# Exploring an antibody's interface with a DUF2524 protein

Our target was the DUF2524 domain-containing protein from Anaerobacillus.

Target sequence: MATHEQVKEQLQQVGEILQLAEEQLNSAKQVQGGDDIKYDEAQLQLEQINNHIERLLMSATPEQRDQLFRARQQVNQMQNKMILGI

Starting antibody Fv, with heavy (HC) and light (LC) chains each numbered sequentially: VH: EVQLLESGGGLVQPGGSLRLSCAASGFTSYPRYPSWVRQAPGKGLEWVSSIFGSGGSTYYADSVKGRFTISRDNSKNTLYLQMNSLRAEDTAVYYCARPYKDRDGDGITTFVWGQGTTVTVSS VL: QAVLTQPASLSASPGASASLTCTLRSGISVGIYYIYWYQQKPGSPPQYLLRYYSDSDKQQGSGVPSRFSGSKDASANAGILLISGLQSEDEADYYCMIIRSTILVFGGGTKLTVL

Structure prediction before any mutation:
Amino acid sequence: MATHEQVKEQLQQVGEILQLAEEQLNSAKQVQGGDDIKYDEAQLQLEQINNHIERLLMSATPEQRDQLFRARQQVNQMQNKMILGI
Amino acid sequence: EVQLLESGGGLVQPGGSLRLSCAASGFTSYPRYPSWVRQAPGKGLEWVSSIFGSGGSTYYADSVKGRFTISRDNSKNTLYLQMNSLRAEDTAVYYCARPYKDRDGDGITTFVWGQGTTVTVSS
Amino acid sequence: QAVLTQPASLSASPGASASLTCTLRSGISVGIYYIYWYQQKPGSPPQYLLRYYSDSDKQQGSGVPSRFSGSKDASANAGILLISGLQSEDEADYYCMIIRSTILVFGGGTKLTVL
């Protein structure tokens, strides 16, 4: 059962992980490239947070489901960008 | 010019093993998600496996989990697929594929595909 | 139930338009995915055509004619590949793909015949 606190914590973590991933994506686009280890770590964190969101969606209220759906959309977009390097 | 060249296919009996290789040349960027995709005769494309560039995370289709292992050797710029416990349904052309973006380039990202290597699993 | 469903075949005349659909399984919204499209001719590997997320977030593949375009039909929960001004060389198999989490998912493909 998803609690208000669990959803709030996950949504905050999504914001933090997305910012980290964006920084790594932008660094990798530069001529000198970025840090491959940090890039891989950001991708792993995106995968982990996606799995948590999926679990929370199984027991979310309608309002929580809308918030978690938006978060999953942002995570999936970033995952696609990092896989393709766009 | 960038290229991917698969090798290691052949005829094998059910229960046998093969190791596929994909040699990359002309790439100057860190690979993001090198992958194996297969196509059975007369059928569509099926994703098989992917690995993140550093070799940390591996992913497999349900149909091959526990039997296939993806790996890479960065020093040889080569991607591998170890296929064990082969079955008739594994018969296919196996392509390696990876995203590519020119480091100096126009921002267009494409998947680069090899020519494929054929695996036939038959008694 | 398949994640991506494409019609097995489609026929259209030279000069006409073909609309190829890629329908996502119920419960999986087309709105949250980039839809990737590939063309494959006999004896060749697939060739990247384009991707579409929205009108402000899309990409045409290098050298791909502008008569190929992508869109989405939210009411049908589908990605759309539109090929206008059909030419004989457009006869091929067409695959859609999404990246779901870290998994590549392909549709079954549509054989386009230009008659």

Every structure and outcome here was a computed prediction, not a laboratory measurement.

## 1. LC I32H

Our model suggested that LC I32H hindered recognition of the target. In CDR-L1, the isoleucine had rested against target F69 and Q73, with a backbone hydrogen bond to N76. Histidine hydrogen-bonded to Q73 but let go of F69 and N76, apparently a poor exchange.

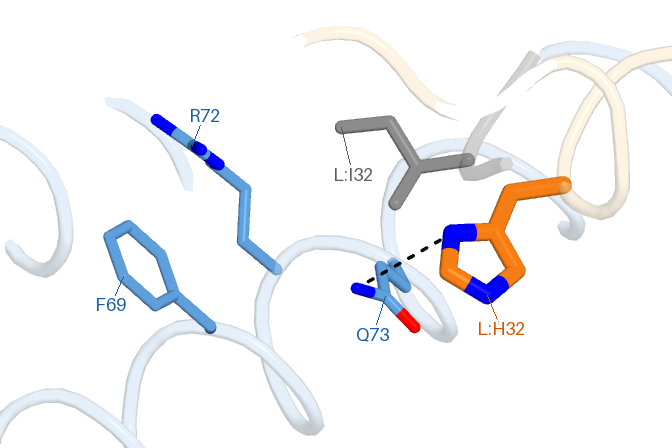
LC I32H, with the old side chain in gray, the new one in orange, and target F69, R72 and Q73 in blue. Each close-up shows one of several predicted models, with close polar atoms joined by dashes; a bond that most other predictions lack is treated as absent in the text.

## 2. LC I32T/Y34P

Where LC I32T/Y34P was made, predicted affinity slipped. Threonine held only target Q73, and proline merely grazed target N80, where tyrosine had covered Q77 and N80. Both swaps thinned the contacts of CDR-L1, so we could not divide the blame.

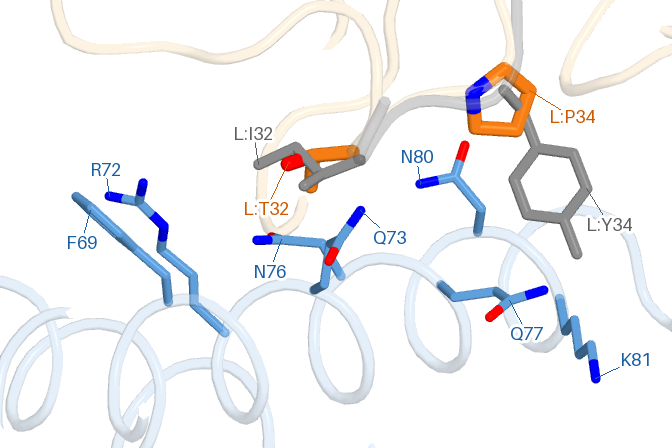
LC I32T/Y34P beside target F69, Q73, N76, Q77 and N80.

## 3. LC I32K

Binding-wise, the LC I32K variant was predicted to be severely impaired. The model could not place it reliably, leaving no new contacts to inspect. A charged lysine plausibly made a poor substitute for isoleucine beside the target's aromatic F69 and positive R72.

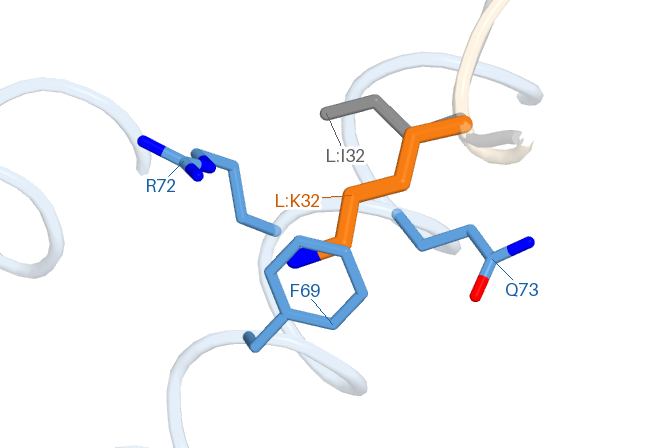
LC I32K laid onto the earlier design's pose, near target F69, R72 and Q73.

## 4. HC R32E/Y59N

HC R32E/Y59N was worth a look, because it sharply impaired modelled binding. In CDR-H1, arginine had formed a salt bridge with target D36 and leaned on Y39. In CDR-H2, tyrosine had touched and hydrogen-bonded to target E47.

No dependable pose emerged for the variant. Glutamate may have repelled D36, and asparagine may have fallen short of E47, but neither swap was tried alone.

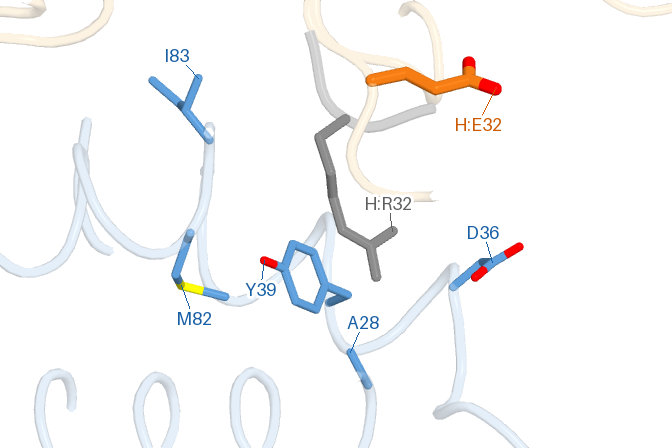
HC R32E near target D36, Y39, M82 and I83.

## 5. LC S101Y

When LC S101Y was introduced, binding was predicted to weaken. This CDR-L3 serine had hydrogen-bonded to target N50. Tyrosine lay against N50 and bonded to target E54 instead. Perhaps the ring was too bulky for this polar patch.

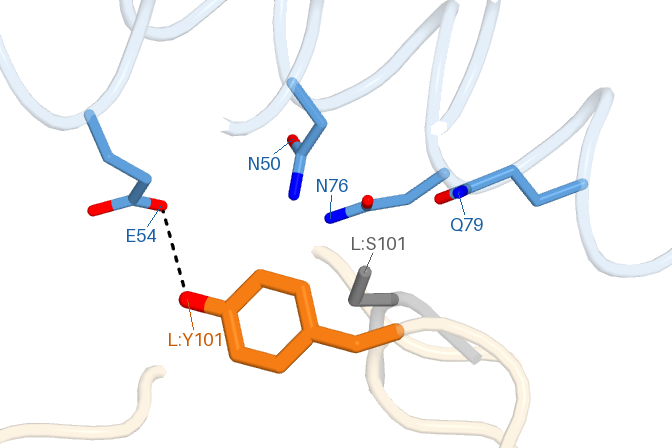
LC S101Y among target N50, E54, N76 and Q79.

## 6. HC T109Y

Our model suggested that HC T109Y made recognition poorer. Threonine in CDR-H3 had touched target L84, and tyrosine kept that contact while reaching I86 as well. The contacts did not explain the decline, a reminder that touching more of a target need not help.

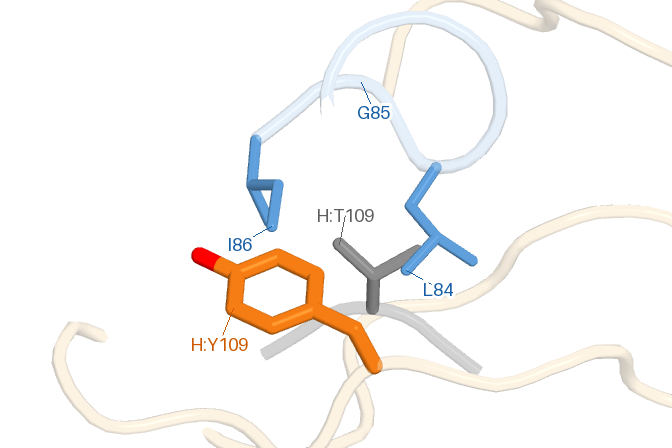
HC T109Y beside target L84, G85 and I86.

## 7. LC Y33S

With LC Y33S, computed affinity fell. The CDR-L1 tyrosine had lain against target N76, whereas serine found no lasting partner. Elsewhere, LC S101 gained a hydrogen bond to target Q79, seemingly too little to make up for the missing ring.

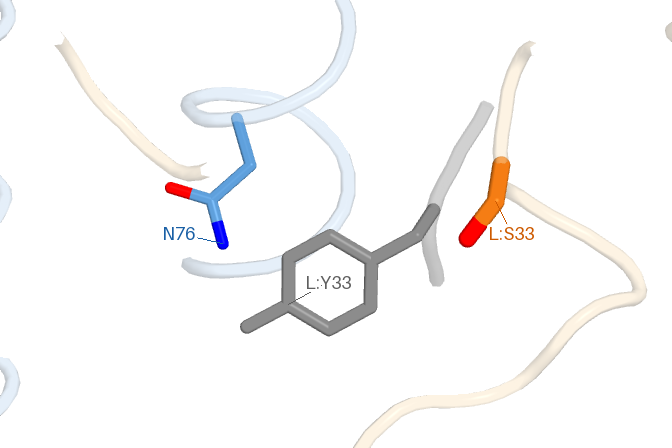
LC Y33S next to target N76.

## 8. HC S54L/LC Y34D

As for binding, the HC S54L/LC Y34D variant was predicted to be essentially unchanged. In CDR-H2, leucine kept serine's backbone hydrogen bond to target D40, lost the side-chain bond, and touched D36. The LC aspartate gave up tyrosine's hold on target Q77 and N80.

Meanwhile, HC F52 picked up target Y39 and I83, and HC Y59 hydrogen-bonded to target Q43. Gains and losses may have cancelled out. Neither swap was kept.

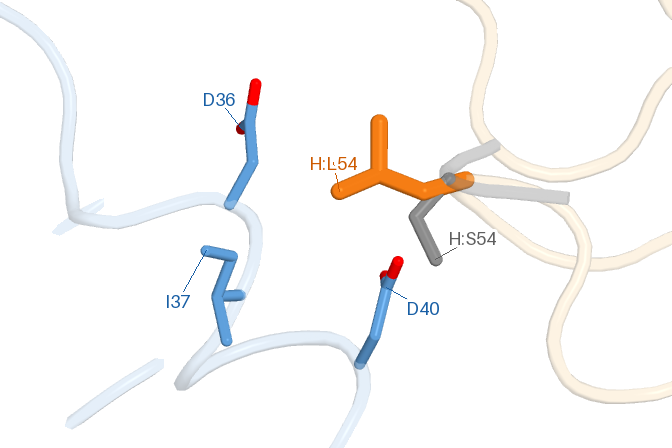
HC S54L beside target D36, I37 and D40.

## 9. LC S101R

LC S101R deserved a look, because it impaired predicted binding. Arginine traded serine's hydrogen bond to target N50 for a salt bridge with E54, and LC T102 settled against target I83. But the new positive charge also sat near target R72. That repulsion, along with arginine's length, may have outweighed the salt bridge.

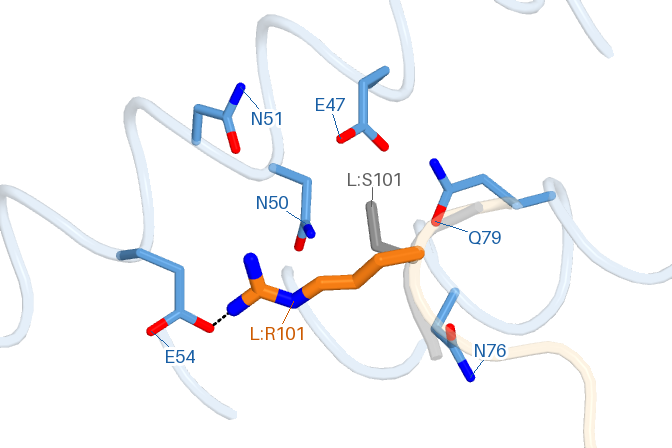
LC S101R among target E47, N50, N51, E54 and Q79.

## 10. HC P99V/LC I32L

Once HC P99V/LC I32L was introduced, binding was expected to weaken greatly. The CDR-H3 proline had nestled against target I83 and L84, and the LC isoleucine against target F69 and Q73. The variant's placement was too uncertain to read. Both swaps stayed hydrophobic, so side-chain shape or loop stiffness probably mattered, though we could not say at which site.

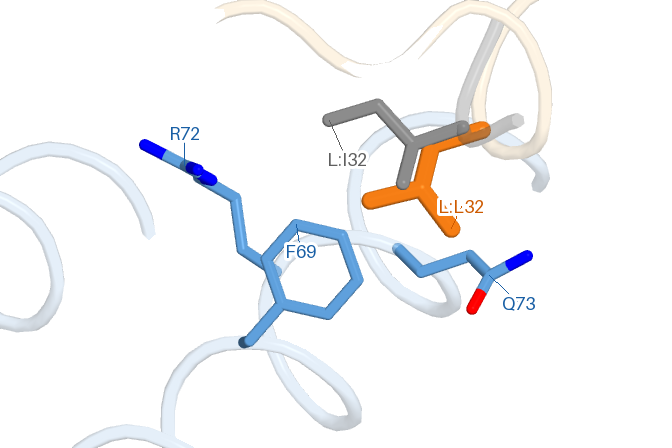
LC I32L laid onto the earlier design's pose, near target F69, R72 and Q73.

## 11. LC S29R

Our model suggested that LC S29R hampered recognition. The small CDR-L1 serine had sat against target F69, while arginine made no persistent contact. A long, charged side chain apparently did not suit that spot. The starting design was still the current lead.

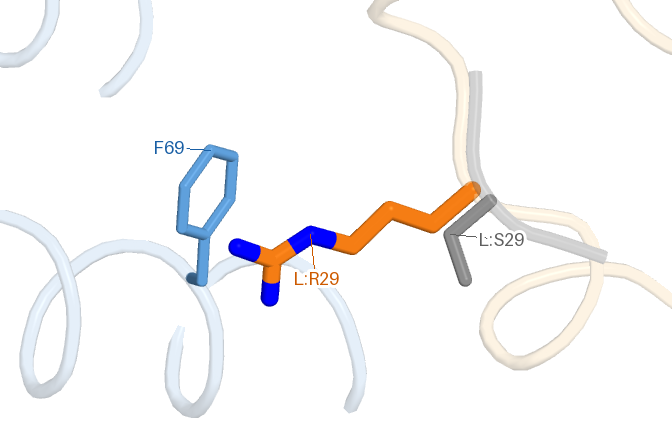
LC S29R next to target F69.

## 12. HC F52L/S54R

Where HC F52L/S54R was made, predicted affinity was roughly preserved. Leucine touched target Q43, as phenylalanine had. Arginine retained the backbone hydrogen bond to target D40 and replaced serine's side-chain bond with a salt bridge to target D36. This part of CDR-H2 seemed tolerant, but the pair was not carried forward.

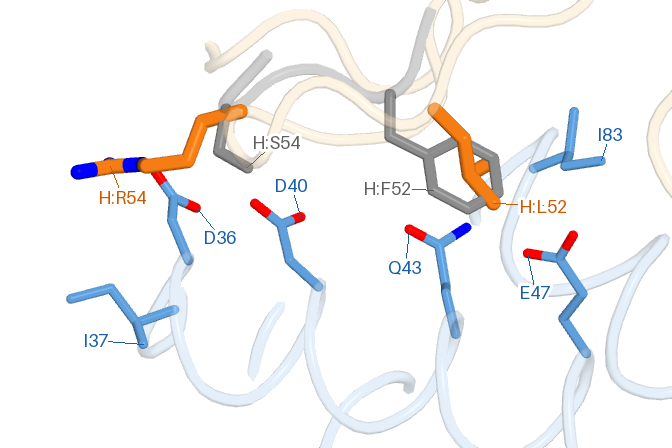
HC F52L/S54R near target D36, D40, Q43 and I83.

## 13. HC F52L/LC T102N

Binding-wise, the HC F52L/LC T102N variant was predicted to be greatly improved. Leucine kept the contact with target Q43 and added I83. In CDR-L3, threonine had only brushed target E47 and Q79, whereas asparagine settled against I83.

Closing in on I83 from both chains may have helped. The neutral result of trial 12 hinted that the LC swap mattered, but no variant isolated either one. Both were carried forward in what was now the current lead.

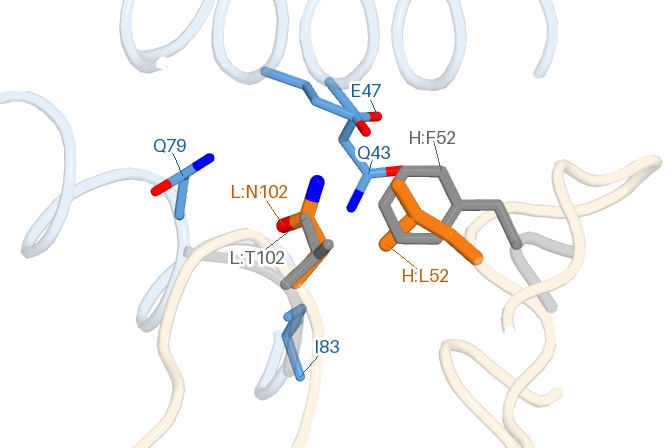
HC F52L/LC T102N with target Q43, E47, Q79 and I83.

## 14. LC S101N

LC S101N was worth a look, because it improved modelled binding over the current lead. Serine had hydrogen-bonded to target N50. Asparagine kept that bond, added bonds to target N51 and Q79, and rested against E47 and N50. Its compact amide, able to donate and accept hydrogen bonds, probably fitted where tyrosine and arginine had overreached.

The surroundings shifted too. HC L52 gained target D40 and L44, and HC G53 formed a backbone hydrogen bond to D40. HC L52 and LC N102 left target I83, so those contacts appeared dispensable, and HC Y59 no longer pressed against target E47. The swap joined the current lead.

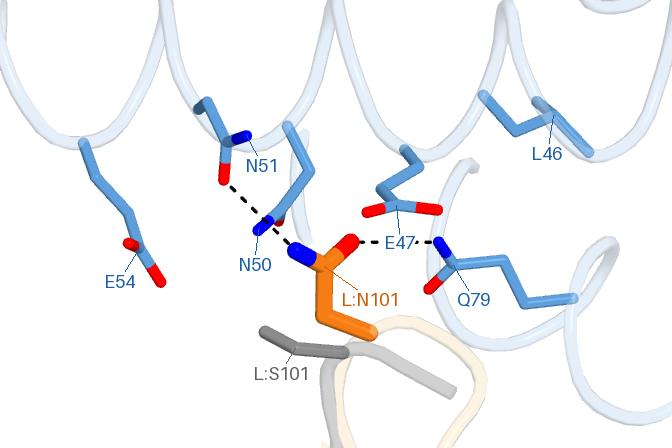
LC S101N among target E47, N50, N51 and Q79.

## 15. LC I99F

When LC I99F was introduced, binding was predicted to weaken sharply. In the current lead, this CDR-L3 isoleucine touched target N80 and I83 and made a backbone hydrogen bond to N76. Phenylalanine kept N80 and I83 and added Q79, but lost that bond.

Farther away, HC L52, HC S57 and LC S29 lost touch with target D40, L44 and F69, respectively. The larger ring may have wedged the partners apart, and the swap was dropped.

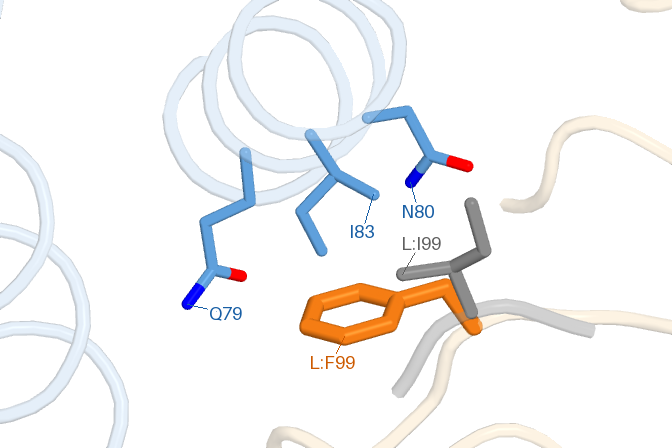
LC I99F beside target Q79, N80 and I83.

## What this target wanted

The best design overall carried HC F52L/LC S101N/LC T102N. Its predicted binding was far better than the starting design's, and its interface was modelled with confidence.

Final sequence: VH: EVQLLESGGGLVQPGGSLRLSCAASGFTSYPRYPSWVRQAPGKGLEWVSSILGSGGSTYYADSVKGRFTISRDNSKNTLYLQMNSLRAEDTAVYYCARPYKDRDGDGITTFVWGQGTTVTVSS VL: QAVLTQPASLSASPGASASLTCTLRSGISVGIYYIYWYQQKPGSPPQYLLRYYSDSDKQQGSGVPSRFSGSKDASANAGILLISGLQSEDEADYYCMIIRNNILVFGGGTKLTVL

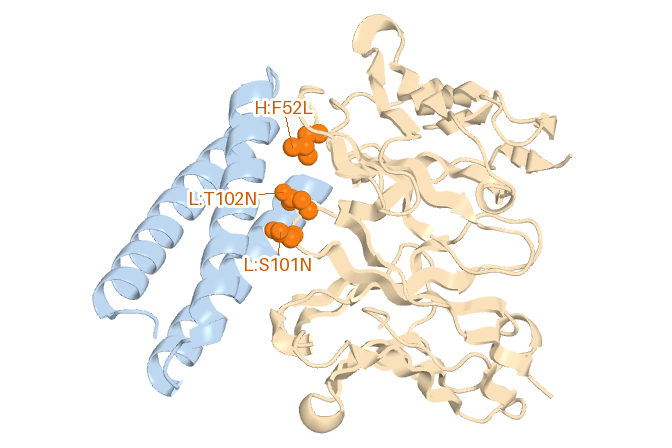
The whole final complex, with the target pale blue, the binder pale orange, and the side chains that differ from the start as orange spheres.

So what did the predictions favor? At the target's polar patch of N50, N51 and Q79, they favored a compact amide at LC 101. Leucine at HC 52 and asparagine at LC 102 were favored as a pair, both ending up at target Q43, where the asparagine hydrogen-bonded to the backbone.

Along the target helix from F69 to N80, they favored keeping a small serine at LC 29, branched isoleucines at LC 32 and 99, and an aromatic ring at LC 33. On the less direct evidence of paired swaps, they also favored HC R32 and Y59 facing the target's acidic D36 and E47, and HC P99 against its hydrophobic L84. HC 54 and LC 34 looked more forgiving, though only in particular combinations.

The predictions argued against positive charges at LC 29, 32 and 101, and against aromatic rings at LC 32, 99 and 101 or HC 109. Overall, they favored modest side chains matched to the local shape and hydrogen-bonding partners over larger ones that simply reached farther.